# Substitutions in a minibinder against a YfiR family protein

The target is a YfiR family protein from Pseudomonadota.

Target sequence: MINRFSPSACLIRITAWAAAALSCAGIACGAEAQTDGLSNSAEYITGFVHYVHWQGEDRLPAWTVCIVGDVPVEQDRVYAGRIVRGKPFAIHRIDAEAALNNCQVLDLSAADAATTDKLLARVRRQPILAVGSGSGFCTAGGQICLHLGGAPAAEQQKFEVNISAMREAALVVSSRLLTLGSSRTAGKDTP

Starting binder sequence: NLYDELPDLFGDGEEGEKKMDQFAERAKKELGLKSEMAVMNALDDPEKLKVAKRIVKEVIKENQ

Modelled complex:
């Protein structure tokens, strides 16, 4: 093979890398930035339950996570086999109209805004950890809002704890979780 | 789960928080993970759990 010393082979390799990098930057960078971190609501929720306590939790047979909206079903495996304070997770995919009294966690991260507003009104002051997407979720009175997707960011930027919403729900949150994320304390909590 | 045991092992207050910080920083580096919650979730893997347990012992010894 005589072309072993061709300068064109070097240029072709550089061009191919640039094209691949450009394609990768548009689609894969956000997902790959999450490969050694948390990337979905289920991974965050399993973590949050370590730092949050429900009154009377010793009597619970499981951490019931109620899911409303189109959270991918393959995420259910994140909960499989996990034990927190002696209890497994139980996943209930429910309609927006379903009863919520058996839920410890309500995953609204894939629910639309209208459904989210209705469900937040229904869980108000109940001992349910409502988890959703975007800062508007916390502003609307949700307990934890996720900031997933987009450019890579520090863990403190990936979720925010609404301290007043936690108190309204009578949920006890470890100071450790407040250190790992961001938090807001400017609620209209009545002491 | 190992994280359920850490408060008892590290103790309460500022000294316990210091040990938790030392544990978290070392575990993130040794396991190649970006967050403490990722470390906690990775401990389902027996090999990563073994690494984490060793780090707990080292942090306790270093902070007598």

All structures here are predicted, and each effect on binding is a computational judgment of the modelled interface, not a measurement.

## Candidate 1

Binder D21, in helix 1, forms a salt bridge with target R176. What does D21Y do?

It is predicted to weaken binding greatly. Y21 finds no lasting contact, and binder N41 stops packing against target R82. A neutral ring cannot replace the charge pair, which is the likely cost. The starting design remains the incumbent.

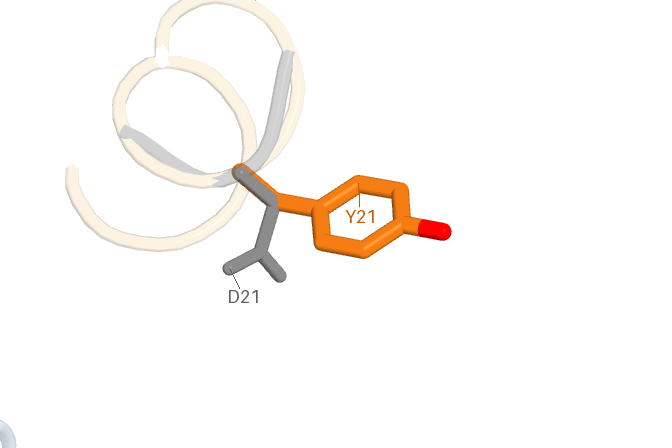
D21Y with the old binder overlaid on the new pose, old side chain gray and new orange; target residues, blue in these close-ups, are too distant to appear. These views use one predicted model apiece and draw its polar contacts as dashes; the description keeps to bonds found in a majority of the models.

## Candidate 2

In helix 2, binder M37 nestles among target L38, Y44, G47, F48, Y51 and F159, while binder D44 pairs with target R82. How does M37G/D44L fare?

It ranks far lower. The binder adopts another pose, with G37 only grazing target T179 and L180 and L44 holding no steady contact. Emptying a hydrophobic pocket is a plausible cause, especially with a glycine that can loosen the helix, but the two effects cannot be separated.

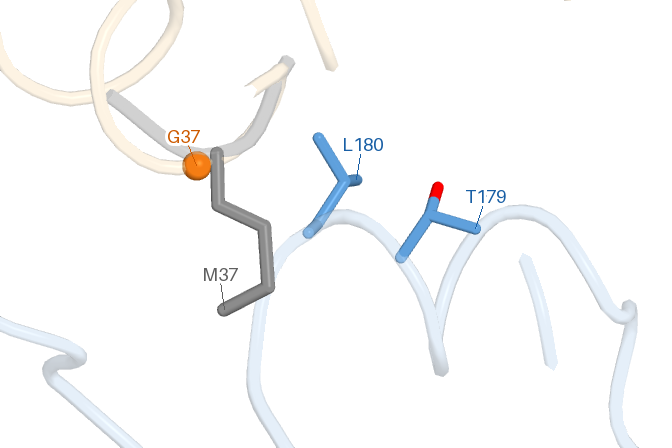
M37G near target T179 and L180, with the old binder overlaid on the new pose.

## Candidate 3

Binder E36 pairs with target R176 and lies against L180. Binder N41 hydrogen-bonds to target R82 and the E43 backbone, and binder K53, in helix 3, has no regular partner. What follows from E36S/N41K/K53Q?

The combination is computed to be very unfavorable. No reliable pose emerges, so new contacts cannot be assigned. Serine gives up a charge pair and lysine would bring positive charge toward target R82; either could be responsible.

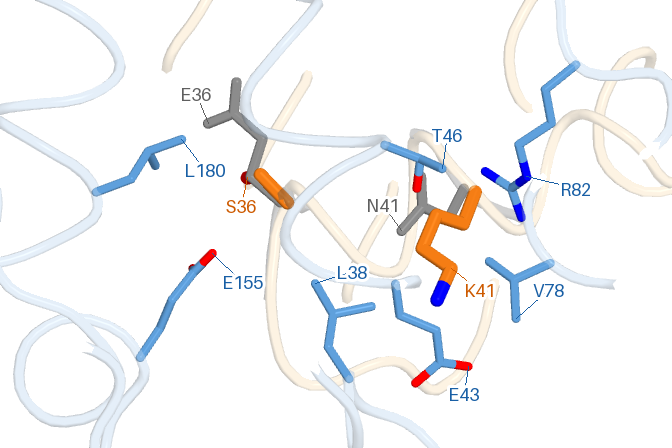
N41K and E36S placed on the earlier pose, near target E43, R82, E155 and L180.

## Candidate 4

Binder L33, in the loop before helix 2, just brushes target D36, and binder D44 has its salt bridge to target R82. What is the effect of L33M/D44T?

The pair is predicted to improve binding and becomes the incumbent. M33 rests on target T35 and D36, while T44 packs against R82 without a charge pair. Flexible methionine may follow the target loop better than leucine does. Neither substitution can claim the gain alone, but the salt bridge at binder position 44 appears dispensable.

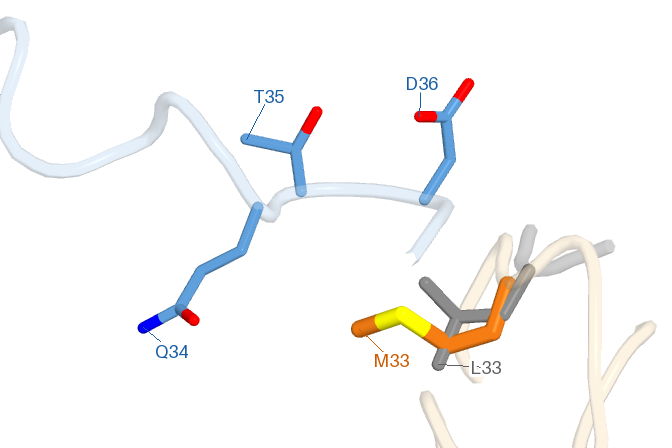
L33M beside target Q34, T35 and D36.

## Candidate 5

Binder D4 lies against target R85 and hydrogen-bonds to its backbone. Binder E17 pairs with target R176, and binder K34 holds target D36 through packing, a backbone hydrogen bond and a salt bridge. How does D4S/E17K/K34E compare with the incumbent?

It ranks much lower. S4 and K17 have no stable contacts, and E34 only skims target D36 and G37. Both charge reversals put like charges where opposite ones had been, probably adding repulsion, though the serine may share the blame.

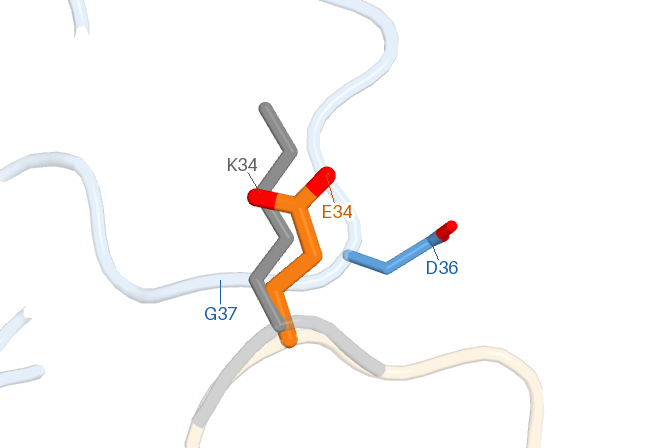
K34E beside target D36 and G37.

## Candidate 6

Binder T44 packs against target R82. What happens with T44E?

Glutamate is predicted to impair binding. E44 keeps the packing and adds a salt bridge to R82, while the bridge between binder K34 and target D36 disappears. That trade may account for the decline, although the local contacts do not. An exposed salt bridge competes with water and need not bring a net gain.

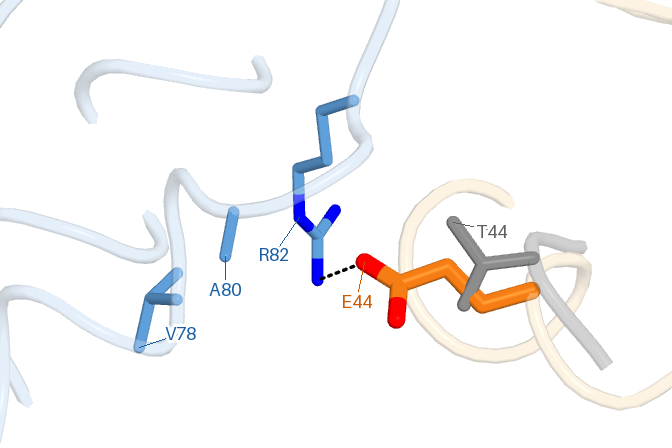
T44E near target V78, A80 and R82.

## Candidate 7

Binder D4 contacts target R85, and binder M40, in helix 2, covers target G47, H50 and Y51. What does D4N/M40K do?

A large loss of binding is predicted, and the binder has no dependable placement. Lysine would set a charge against a largely aromatic surface, which seems the likelier problem. Asparagine also removes a negative charge near target R85, and its share is unknown.

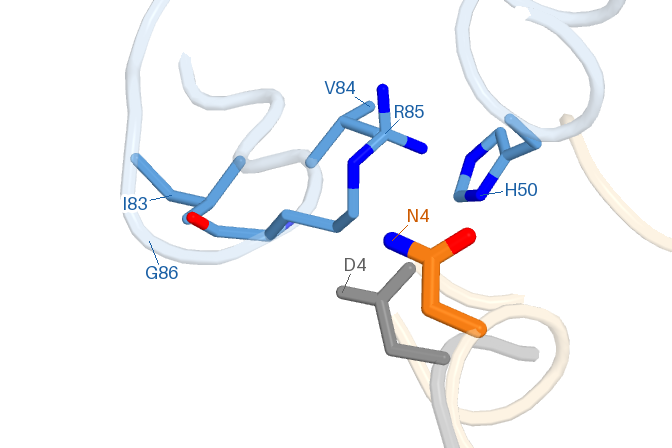
D4N placed on the earlier pose, near target H50, V84 and R85.

## Candidate 8

Binder D4 meets target R85, binder G32 lightly touches target D36, and binder A38 sits against target G37 and L38. How does D4S/G32N/A38E rank?

It ranks far below the incumbent. The pose changes: S4 grazes target E43, G47, H50 and R82, N32 has no steady partner, and E38 lies on target A154. Glutamate may be too large and polar for the space alanine fills, but that is one possibility among three substitutions.

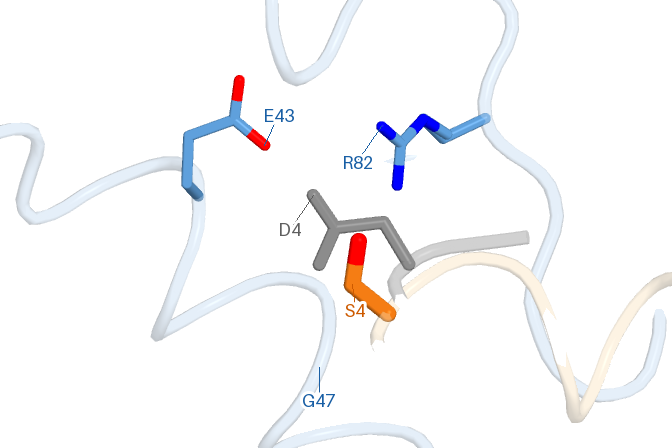
D4S near target E43, G47 and R82, with the old binder overlaid on the new pose.

## Candidate 9

Binder M20, in helix 1, packs against target R176. What is the result of M20D?

The substitution is computed to be strongly unfavorable. D20 still touches R176 and hydrogen-bonds to it through its own backbone, but forms no salt bridge. Binder N41 gains a hydrogen bond to the target G47 backbone, while binder E36 loses one to target Y51 and binder A38 leaves target G37 and L38. Aspartate suits helices poorly and adds charge beside binder E17 and D21, so it may disturb how the helices sit.

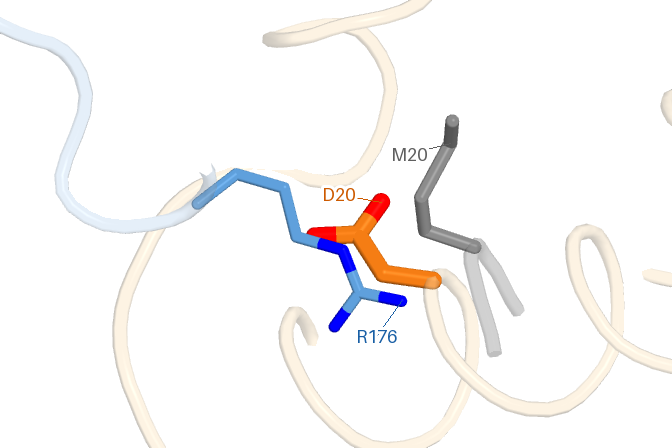
M20D beside target R176.

## Candidate 10

Binder N41 hydrogen-bonds to target T46 and the E43 backbone. It also packs against target R82 and bonds to it through its own backbone. How does N41Y fare?

Tyrosine is predicted to strengthen binding and is carried forward. Y41 keeps the backbone bond to R82 and packs against target L38, E43, V78 and R82. The broader contact seems to outweigh the lost hydrogen bonds, even though binder E36 and M37 also lose their contacts with target Y51.

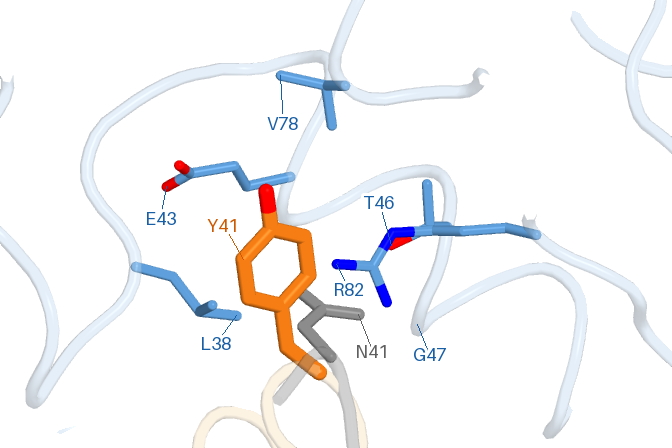
N41Y among target L38, E43, T46, G47, V78 and R82.

## Candidate 11

Binder D4 contacts target R85, and binder S35, just before helix 2, touches target E155. What does D4H/S35Y do?

The pair is predicted to be very harmful to binding. With no trustworthy pose, contacts offer no explanation. Both substitutions put rings in place of small loop side chains, so crowding is conceivable at either site.

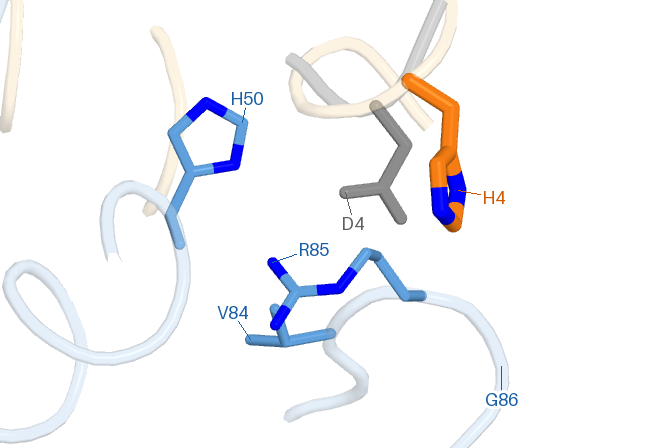
D4H placed on the earlier pose, near target H50, V84 and R85.

## Candidate 12

Binder K34 pairs with target D36, and binder E36 pairs with target R176 while touching L180. What comes of K34R/E36D?

The candidate ranks much lower, and its placement is uncertain. Both charges are preserved, which suggests that shape or reach matters. Aspartate may be too short to span the gap to target R176, or arginine may fit poorly against the target loop.

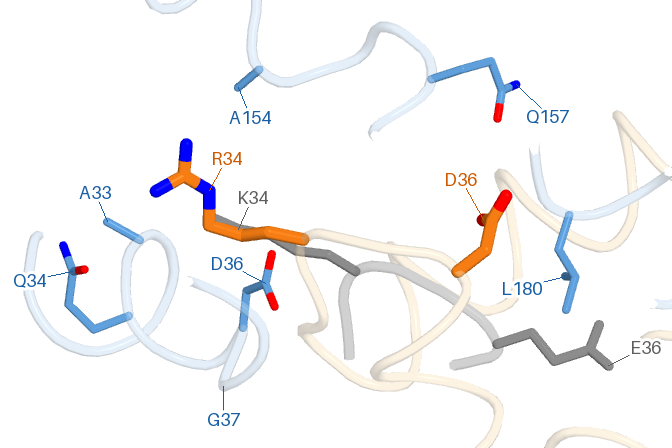
K34R and E36D near target D36, G37, A154 and L180.

## Candidate 13

Binder S35 touches target E155, and binder M40 lies across target G47, H50 and Y51. What is the effect of S35N/M40I?

Binding is predicted to weaken sharply. N35 adds a hydrogen bond to target E155, and binder E36 regains one to target Y51. I40 keeps target H50 and Y51 but loses G47. These contacts do not readily explain so large a decline, and neither substitution is tested alone.

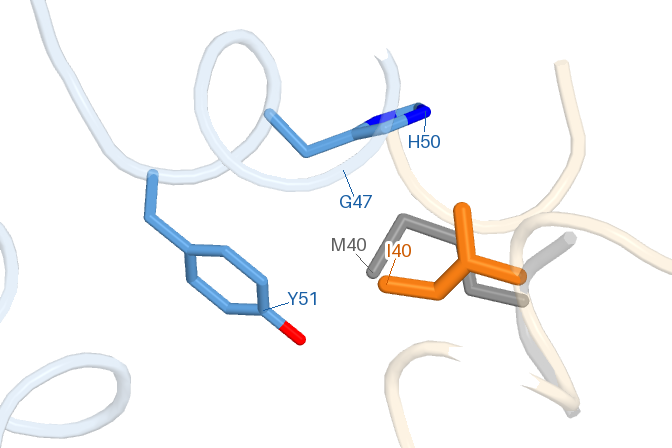
M40I beside target G47, H50 and Y51.

## Candidate 14

Binder E36 pairs with target R176, binder M37 fills the pocket around target Y44, F48 and F159, and binder M40 covers target H50 and Y51. How does E36P/M37E/M40S compare?

It is computed to be highly unfavorable, with no credible pose. Proline removes a salt bridge, glutamate would bury a charge in a hydrophobic pocket, and serine offers little surface for packing. Any of these could undermine the hold of helix 2.

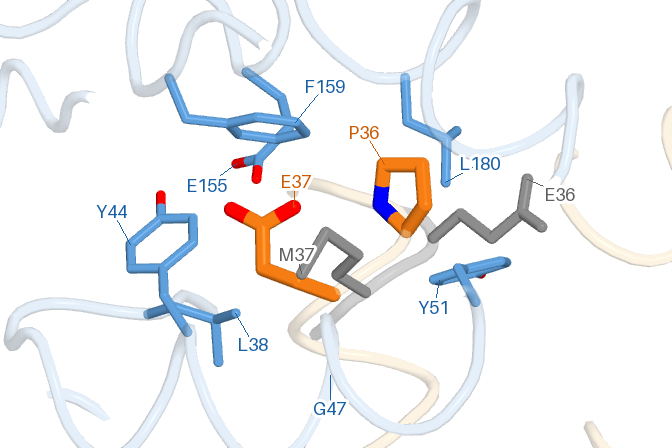
M37E and E36P placed on the earlier pose, near target Y44, Y51, F159 and L180.

## Candidate 15

In the N-terminal loop, binder Y3 brushes target H50 and Y51, and binder D4 contacts target R85. Binder M40 covers target G47, H50 and Y51. What does Y3E/D4G/M40I do?

The combination is predicted to improve binding and becomes the incumbent. E3 forms a salt bridge with target R82 and a backbone hydrogen bond to target H50. G4 bonds to target R85 backbone to backbone, and I40 packs on H50 alone. Binder L6 gains a backbone bond to H50, and binder P7 settles on target H50 and Y51, while binder N1 loses its bond to the target I83 backbone.

Glycine may let the loop refit, with P7 covering surface that I40 leaves open. No substitution earns the credit alone, but M40I, also present in candidate 13, is evidently acceptable in this setting.

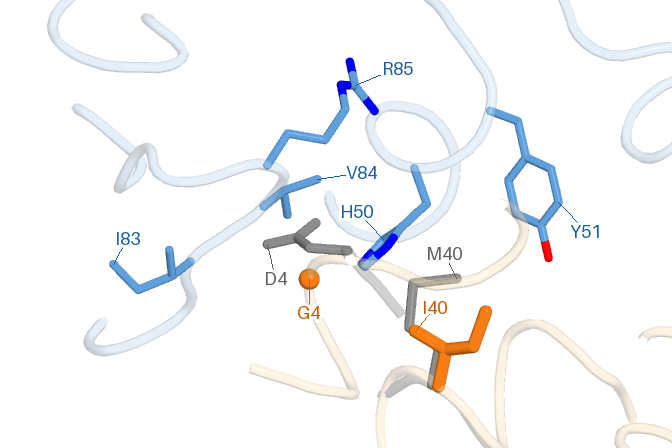
D4G and M40I near target H50, Y51 and R85, with the old binder overlaid on the new pose.

## Candidate 16

The backbone of binder L6 hydrogen-bonds to target H50, and binder D21 pairs with target R176. How does L6K/D21Y fare?

It is predicted to impair binding severely, leaving the pose unresolved. D21Y alone ranks far lower in candidate 1 and may suffice here. Lysine could add repulsion near target R176, but its own effect is unknown.

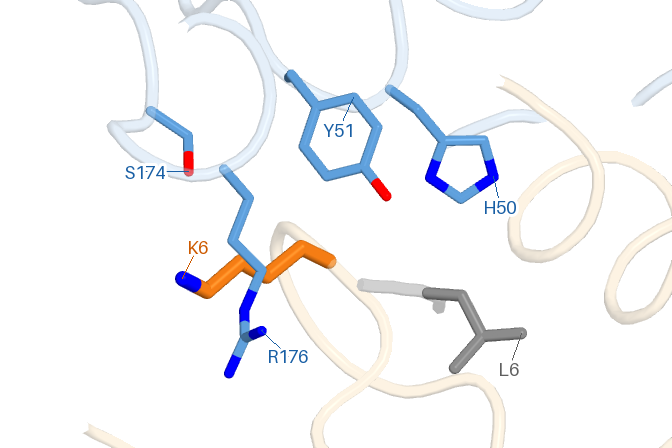
L6K near target H50, Y51, S174 and R176.

## What the target asks of a binder

The best design is candidate 15, which carries Y3E/D4G/L33M/M40I/N41Y/D44T. It ranks far higher than the start, and its interface is predicted with confidence.

Final binder sequence: NLEGELPDLFGDGEEGEKKMDQFAERAKKELGMKSEMAVIYALTDPEKLKVAKRIVKEVIKENQ

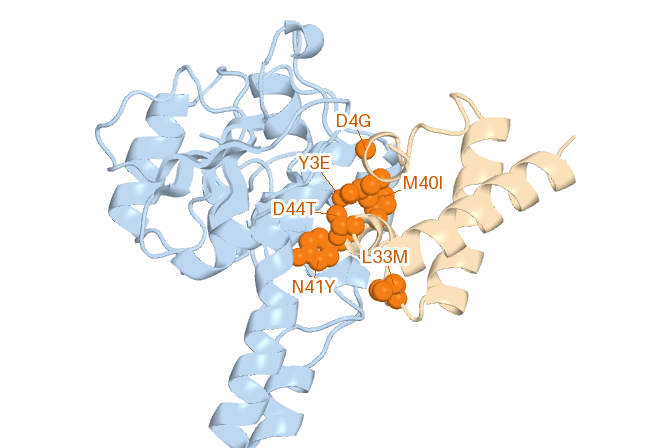
The final complex, with the target pale blue, the binder pale orange and side chains that differ from the start shown as orange spheres.

The predictions favor a hydrophobic core on helix 2. Binder M37 fills the pocket of target L38, Y44, G47, F48, Y51, F159 and L180, nonpolar binder I40 rests on target H50, and small binder A38 fits against target G37 and L38. An aromatic ring at binder position 41, between target L38, E43, V78 and R82, is the one gain traced to a single substitution.

Around that core, they favor acidic binder E17, D21 and E36 facing target R176, with binder M20 packed alongside. Binder M33 and K34 suit the target loop at D36, and small binder S35 sits by target E155. At the N terminus, the favored arrangement has binder E3 reaching target R82, a flexible G4 meeting the target R85 backbone, and P7 lying on target H50 and Y51.

The clearest substitutions to avoid are D21Y, M20D and T44E, each unfavorable alone. Evidence from combinations also argues against emptying the position 37 pocket, placing charge at binder positions 37, 38 or 40, reversing charges at 17 or 34, and shortening E36. An added salt bridge or hydrogen bond does not by itself ensure better predicted binding.